Recognition of the SWAP1 surface by an antibody Fv

The site on Arabidopsis thaliana SWAP1 (SUPPRESSOR-OF-WHITE-APRICOT/SURP RNA-binding domain containing protein 1) posed a problem of mixed chemistry. Its helices set acidic and basic side chains beside nonpolar ones, so a binder had to cover a hydrophobic patch while compensating polar groups for the water they lost. All structures and binding outcomes here were computed, and none was measured.

Target: LPADVAMELNGVLGNLNGTKESIKSAKIWFMQRSPFAPALAEALRDRVFAMDDSDRQMHIVYLANDILFDSLQRRTNLHEFDNEALAFRPILGSMLGRIYHFPQNKEENQSRLEKILQFWASKEVFDQDTISSLEKEMKSGP

Starting Fv: VH: QVQLQESGPGLVKPSQTLSLTCTVSGYSFTDYYIHWVRQAPGQGLEWMGSINPSGGSTSYNQKFKDRLTISKDTSKNQVVLTMTNMDPVDTATYYCARDLYWGEYYFDYWGHGTLVTVSS VL: DIVMTQTPLSLPVTPGEPASISCRASQSVSSYLAWYQQKPGQAPRLLIYDASNRATGIPPRFSGSGYGTDFTLTINNIESEDAAYYFCQQYDNWPYTFGEGTKVEIK

Backbone model:
């Protein structure tokens, strides 16, 4: 990941404050850098691991969700993952697992993450086998 | 069953402060943003602002920024709209509505609305 | 602010026939548009989201179409219970804005 893109990412994540406007702004920034999606997705996972605040961790999950829905609308074949879905799939299990086992707001966040996975299944962001694998990875922990 | 219910005074005098409460039930309070939308008699709907109930972050339509505050009480499943310096042009039906915290931007459930008349 | 213009403002309809309501945005909103139904004294009800997707529990006689600036809500096979106010909402840009509404009446 280029140093200037990494610096921009730090600024973008610093502006996430739980409002839909801040999440949408971060998503627009991310989508403008679609060729870096795999490296950016890894950076988001790494940031979740470095955070000590589950509210801020969840903001990154909501950012990932917004990105996945933007890319879903661009998908040419519902049965094939788009660029961003492919970029996020390898890191989502560990990212969600970190939050699932984080002590702050644990019960609430566990319920919320399970609902988000079901939401992704219902909207066909990922197929059911992928959702089942993500859920297993999440519950097993990082 | 999802329910949102607005409550508060139906009559407010000019220059006074309005306080309206949106009480929700049938779903996890922290999973949905709560928005306030109003509709003056014979007029269209106007978005006023919203609150993220998980952290309390708020967004306001700039038109109301100087006199509108939206707050929450998680223990009561409530969101409170406070608007200062009410004027007769603020007479409207006030609605609360929710949107999903993750990924949705539209309102799947609304309250029934409460009419607030601003008059001497 | 993005101005949403609805036409017509009043639409008399005959049961069993189709009806269409138009919503035009003052700038592109992509597909970020919802349609709501509101009956007198009742809460608004979400019909269509993302321009064309029916919300849960909405009968298939309701459909939405459009992209960018021009959107249409179509009600096929009008039923008497469809008499209501219908309005669009854009959510592409802050602040969220609504159309003026269309009153659908059975004639």
């Amino acid at each position: 990941l280029p140093a200037d893109v990494a610096m921009e990412l730090n600024g973008v994540l610093g502006n996430l404050n739980g409002t839909k406007e801040s999440i949408k702004s971060a998503k627009i920034w991310f989508m403008q850098r679609s060729p870096f999606a795999p490296a950016l997705a890894e950076a988001l996972r790494d940031r979740v691991f470095a955070m000590d605040d589950s509210d801020r961790q969840m903001h990154i999950v909501y950012l990932a969700n917004d990105i996945l829905f933007d890319s879903l609308q661009r998908r040419t074949n519902l049965h094939e993952f788009d660029n961003e879905a492919l970029a996020f799939r390898p890191i989502l299990g560990s990212m969600l697992g970190r939050i699932y086992h984080f002590p702050q707001n644990k019960e609430e966040n566990q319920s919320r993450l399970e609902k988000i996975l079901q939401f992704w299944a219902s909207k066909e962001v990922f197929d059911q086998d992928t959702i089942s694998s993500l859920e297993k990875e999440m519950k097993s922990g990082p | 069953q999802v329910q949102l219910q607005e409550s508060g005074p139906g009559l407010v005098k000019p220059s006074q402060t309005l306080s309206l409460t949106c009480t929700v039930s049938g779903y996890s309070f922290t999973d949905y943003y709560i928005h306030w939308v109003r509709q003056a008699p014979g007029q269209g709907l106007e978005w006023m602002g919203s609150i993220n109930p998980s952290g309390g972050s708020t967004s306001y339509n700039q038109k109301f920024k100087d006199r509108l505050t939206i707050s929450k009480d998680t223990s009561k499943n409530q969101v409170v709209l406070t608007m200062t310096n009410m004027d007769p042009v603020d007479t409207a039906t006030y609605y609360c509505a929710r949107d999903l915290y993750w990924g949705e931007y539209y309102f799947d459930y609304w309250g029934h609305g409460t009419l607030v008349t601003v008059s001497s | 602010d993005i101005v949403m213009t609805q036409t017509p403002l009043s639409l008399p309809v005959t049961p069993g026939e189709p009806a269409s309501i138009s919503c035009r945005a003052s700038q592109s909103v992509s597909s970020y548009l919802a349609w709501y139904q509101q009956k007198p004294g009742q809460a608004p009800r979400l019909l269509i989201y993302d321009a064309s997707n029916r919300a849960t529990g909405i009968p298939p006689r309701f459909s939405g179409s459009g992209y960018g600036t021009d959107f249409t809500l179509t009600i096929n096979n009008i039923e008497s219970e469809d008499a209501a106010y219908y309005f669009c909402q854009q959510y592409d840009n802050w602040p969220y804005t609504f159309g003026e509404g269309t009153k659908v009446e059975i004639k």

Numbering is sequential along each chain. Binder residues are marked VH or VL, and unmarked residues belong to the target.

1. The first mutant changed VH L to Y at position 100 and W to F at position 102, and predicted binding improved. Both lay in CDR-H3. VH Y100 kept the backbone hydrogen bond to K20 and the contact with F119. VH F102 stayed against Y62, I116 and F119, left K115, and exchanged packing on N65 for a hydrogen bond from its own backbone. The smaller ring may have fitted better, although neither mutation was tested alone. This mutant became the parent.

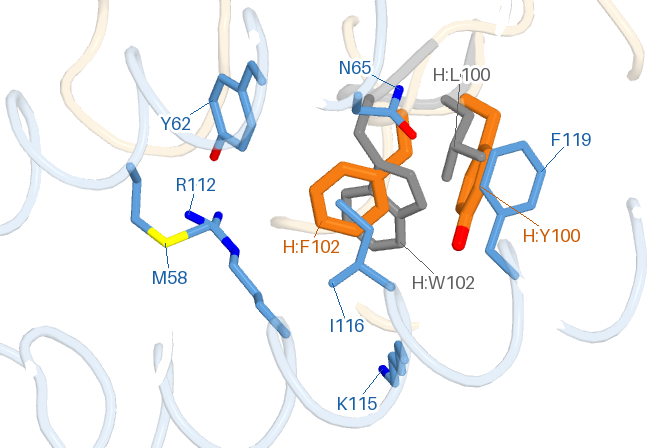
VH W to F at 102 and L to Y at 100, with old side chains gray, new ones orange, and target residues including Y62, I116 and F119 blue. Only one of the repeated predictions is pictured each time, with dashes for its possible hydrogen bonds; a bond that most other predictions lack is treated as absent in the text.

2. VH D to E at position 99, with Y to L at position 100, reduced predicted binding. The longer acid still paired with K20, while the leucine no longer reached F119. These small differences did not clearly explain the loss.

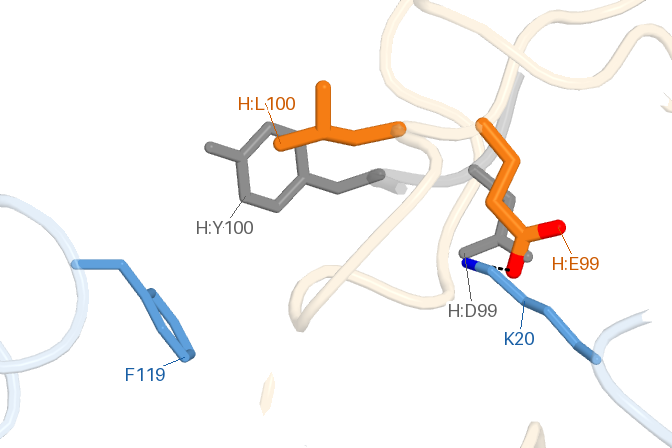
VH D to E at 99 and Y to L at 100, with K20 and F119.

3. Predicted binding fell sharply with VH S to D at position 54, G to S at position 55 and Y to L at position 100. In the parent's CDR-H2, VH S54 had hydrogen-bonded to R112 and VH G55 had grazed D55. The mutant could not be placed reliably on the target, so the cause remained unknown.

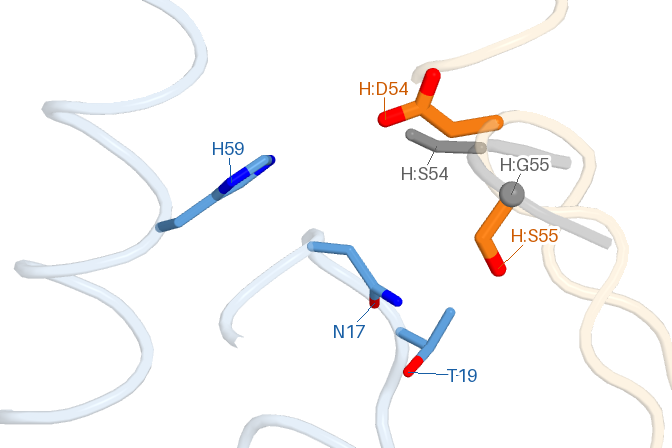
VH S to D at 54 and G to S at 55, with the parent overlaid on the new pose near N17, T19 and H59.

4. VH Y to L at position 100 and E to P at position 104 were together expected to hurt. Both positions kept their contacts with K20 and F119, but VH Y101 lost its hydrogen bond to Y62, while VL Y49 gained one to K123. Proline may have constrained CDR-H3 unfavorably.

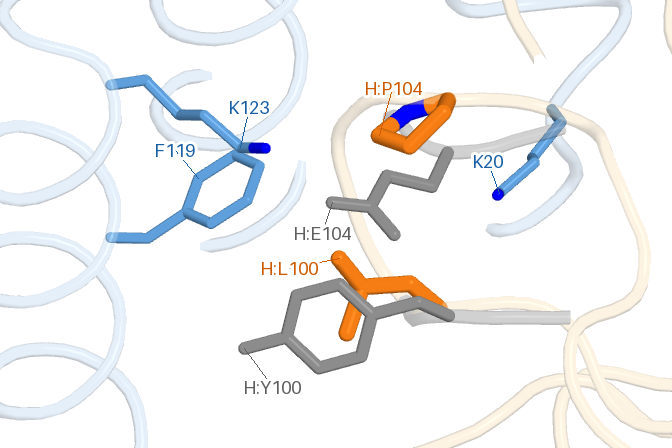
VH Y to L at 100 and E to P at 104, with K20, F119 and K123.

5. With VH S to Y at position 57 and Y to L at position 100, predicted binding was reduced. The serine had hydrogen-bonded to the backbone of N17, whereas the tyrosine lay across N17, G18, T19 and H59 without that bond. Broader contact apparently did not replace the polar interaction.

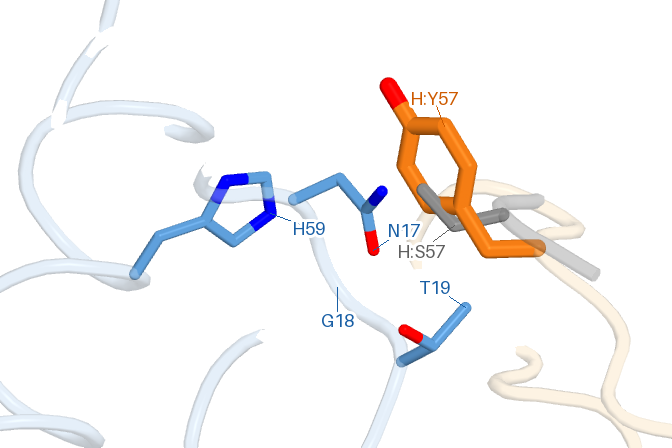
VH S to Y at 57, with N17, G18, T19 and H59.

6. VH S to D at position 57, Y to L at position 100 and E to Q at position 104 improved predicted binding. VH D57 hydrogen-bonded to the backbone of G18 instead of N17. VH L100 and VH Q104 held K20 through their backbones but left F119. VH Y101 moved its hydrogen bond from Y62 to the R112 backbone and met I116, and VH D31 gained a salt bridge to R112. Credit could not be divided, and all three mutations passed into the new parent.

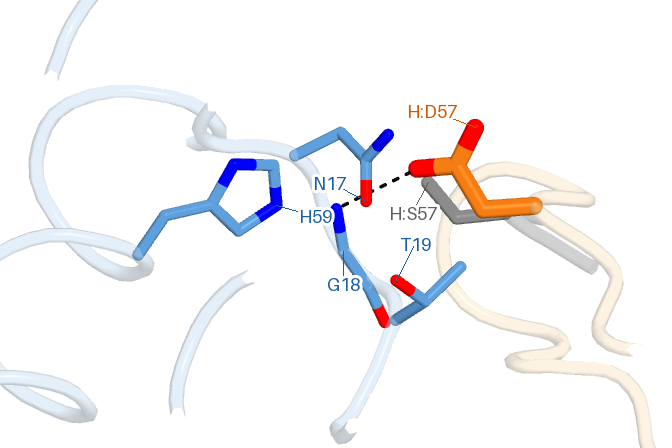
VH S to D at 57, with N17, G18, T19 and H59.

7. VH S to D at position 28, S to R at position 54 and Y to F at position 101 left predicted binding unchanged. VH D28 found no steady partner. Where serine had only brushed the target, VH R54 formed salt bridges with D55 and E108, but also approached the positive R112. VH F101 kept the ring's packing, though both it and VH T30 lost a hydrogen bond to R112. Gains and costs may have cancelled, and the parent was retained.

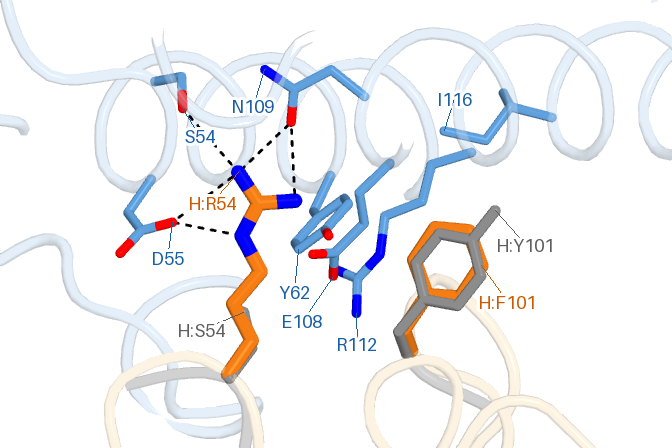
VH S to R at 54 and Y to F at 101, with D55, Y62, E108 and R112.

8. VH T to Y at position 30, VH Y to R at position 33 and VL W to E at position 94 were expected to hurt badly. VH Y30 exchanged bonds to R112 for one to E108. VH R33 lost the tyrosine's bond to the G18 backbone and set a positive charge beside K20, while VL E94 put an acid where tryptophan had covered E21. The Fv shifted on the target, plausibly through repulsion.

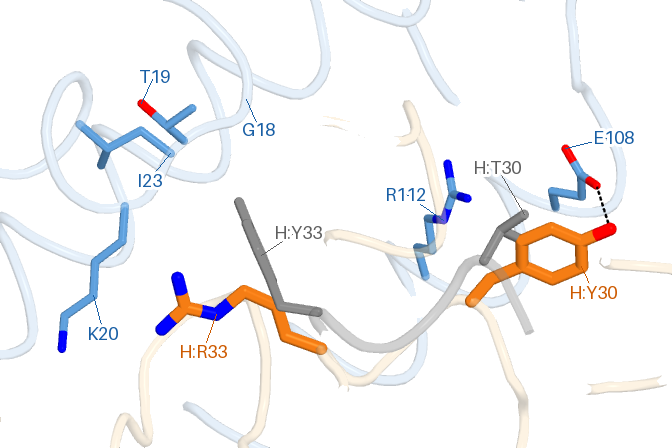
VH T to Y at 30 and Y to R at 33, with G18, K20, E108 and R112.

9. Alone, VH S to D at position 28 made no appreciable difference to predicted binding. This previously unengaged CDR-H1 position gained a salt bridge to K115, but VH D31 lost its bridge to R112 and several hydrogen bonds rearranged. The exchange seemed even, and the mutation was not kept.

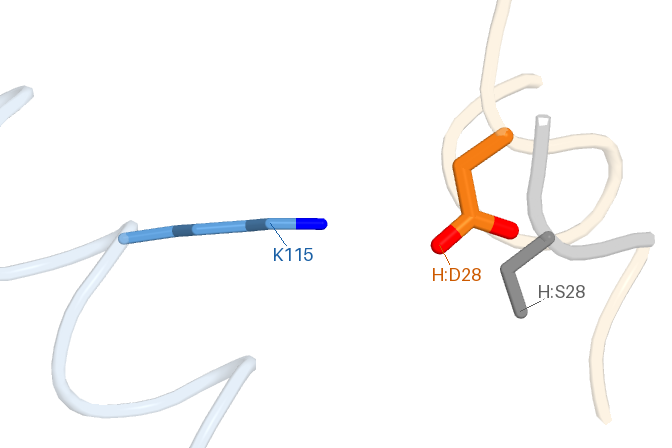
VH S to D at 28, with K115.

10. Predicted binding declined with VH D to Q at position 57, Y to F at position 101 and G to S at position 103. VH Q57 and VH F101 preserved their packing but lost hydrogen bonds to the backbones of G18 and R112, respectively. VH S103 bonded to N65, which glycine had scarcely reached, apparently without making up the difference.

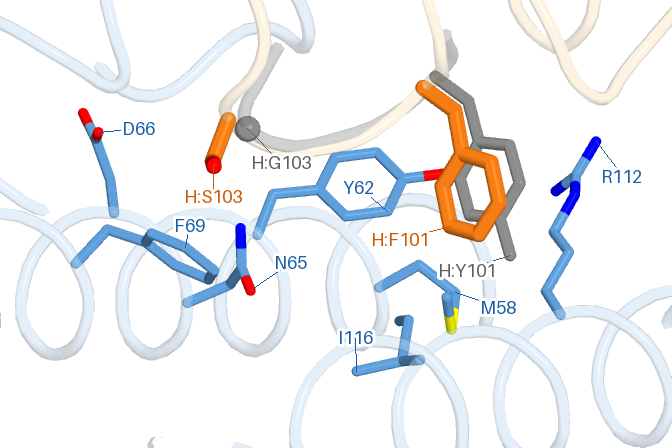
VH Y to F at 101 and G to S at 103, with Y62, N65, R112 and I116.

11. VH S to R at position 54, VH Y to F at position 101 and VL D to E at position 92 were expected to help. VH R54 replaced glancing contacts with salt bridges to D55 and E108 and a hydrogen bond to N109. VH F101 gave up the bond to R112 but added packing against K115. In CDR-L3, VL E92 held K24 as aspartate had. Mutant 7 had shared both VH mutations without benefit, and the contacts did not clearly explain the difference. This combination became the parent.

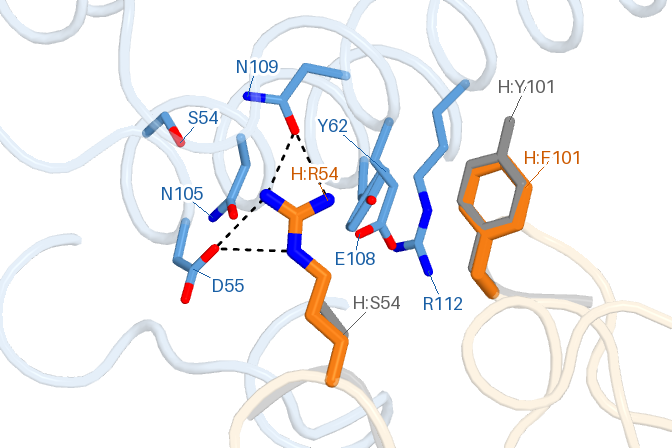
VH S to R at 54 and Y to F at 101, with D55, Y62, E108 and N109.

12. Predicted binding was unchanged by VH S to D at position 28, VL E to D at position 92 and VL W to F at position 94. VH D28 made no lasting contact, VL D92 nearly let go of K24, and VL F94 covered K20 and E21 as tryptophan had. New contacts from VL Y32 to F69 and D70 may have compensated. The parent stayed.

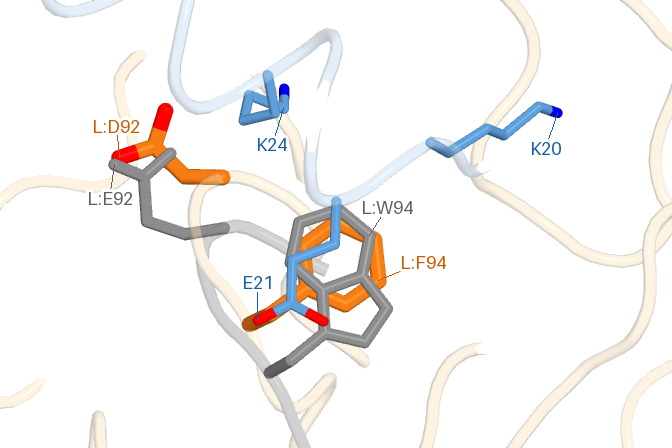
VL E to D at 92 and W to F at 94, with K20, E21 and K24.

13. The single mutation VH F to W at position 101 probably reduced predicted binding. The larger ring kept Y62, R112 and I116 but lost K115, which also lost its salt bridge with VH D31. The indole may have been too bulky here.

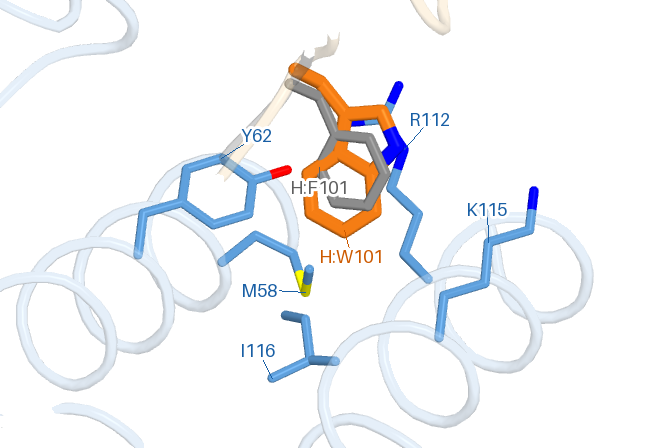
VH F to W at 101, with Y62, R112, K115 and I116.

14. Combining VH S to D at position 28 with D to Q at position 57 reduced predicted binding. VH D28 had no steady contact. VH Q57 still touched G18 but lost the hydrogen bond to its backbone. Because the mutation at 28 had been neutral alone in an earlier parent, the glutamine was the likelier cause.

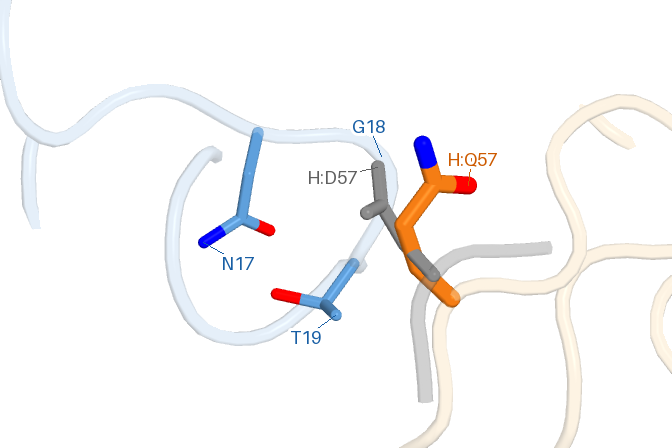
VH D to Q at 57, with N17, G18 and T19.

Mutant 11 was the best overall, with predicted binding greatly improved over the start and a confidently modelled interface. It differed from the start by VH R54, VH D57, VH F101, VH F102, VH Q104 and VL E92.

Final Fv: VH: QVQLQESGPGLVKPSQTLSLTCTVSGYSFTDYYIHWVRQAPGQGLEWMGSINPRGGDTSYNQKFKDRLTISKDTSKNQVVLTMTNMDPVDTATYYCARDLFFGQYYFDYWGHGTLVTVSS VL: DIVMTQTPLSLPVTPGEPASISCRASQSVSSYLAWYQQKPGQAPRLLIYDASNRATGIPPRFSGSGYGTDFTLTINNIESEDAAYYFCQQYENWPYTFGEGTKVEIK

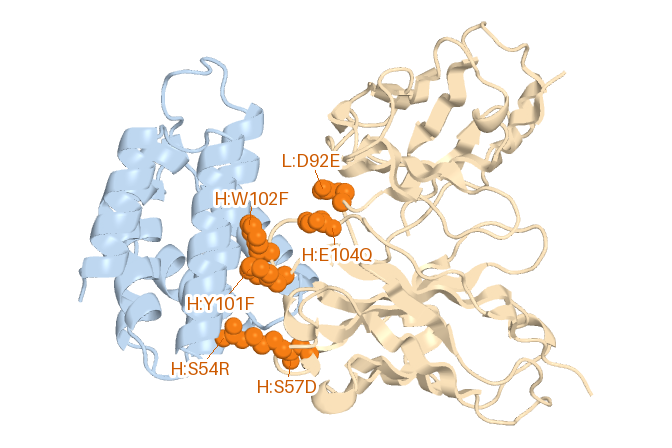
The final complex, with the target pale blue, the Fv pale orange, and side chains that differ from the start as orange spheres.

The predictions favored an aromatic center with well-matched polar groups around it. Single rings at VH 101 and 102 covered Y62, I116 and F119. Acids at VH 31, VH 99 and VL 92 met R112 and K115, K20, and K24, respectively, while arginine at VH 54 reached D55 and E108. VH 57 appeared to prefer a short side chain able to hydrogen-bond to the backbone of the N17–G18 loop, which VH Y33 and VH N52 also held.

The predictions disfavored mutants with tyrosine or glutamine at VH 57, proline at VH 104, like charges facing K20 and E21, and probably tryptophan at VH 101. An acid at VH 28 offered no predicted gain. Most of these preferences were inferred from combined mutations, so they applied more securely to the combinations than to any one residue.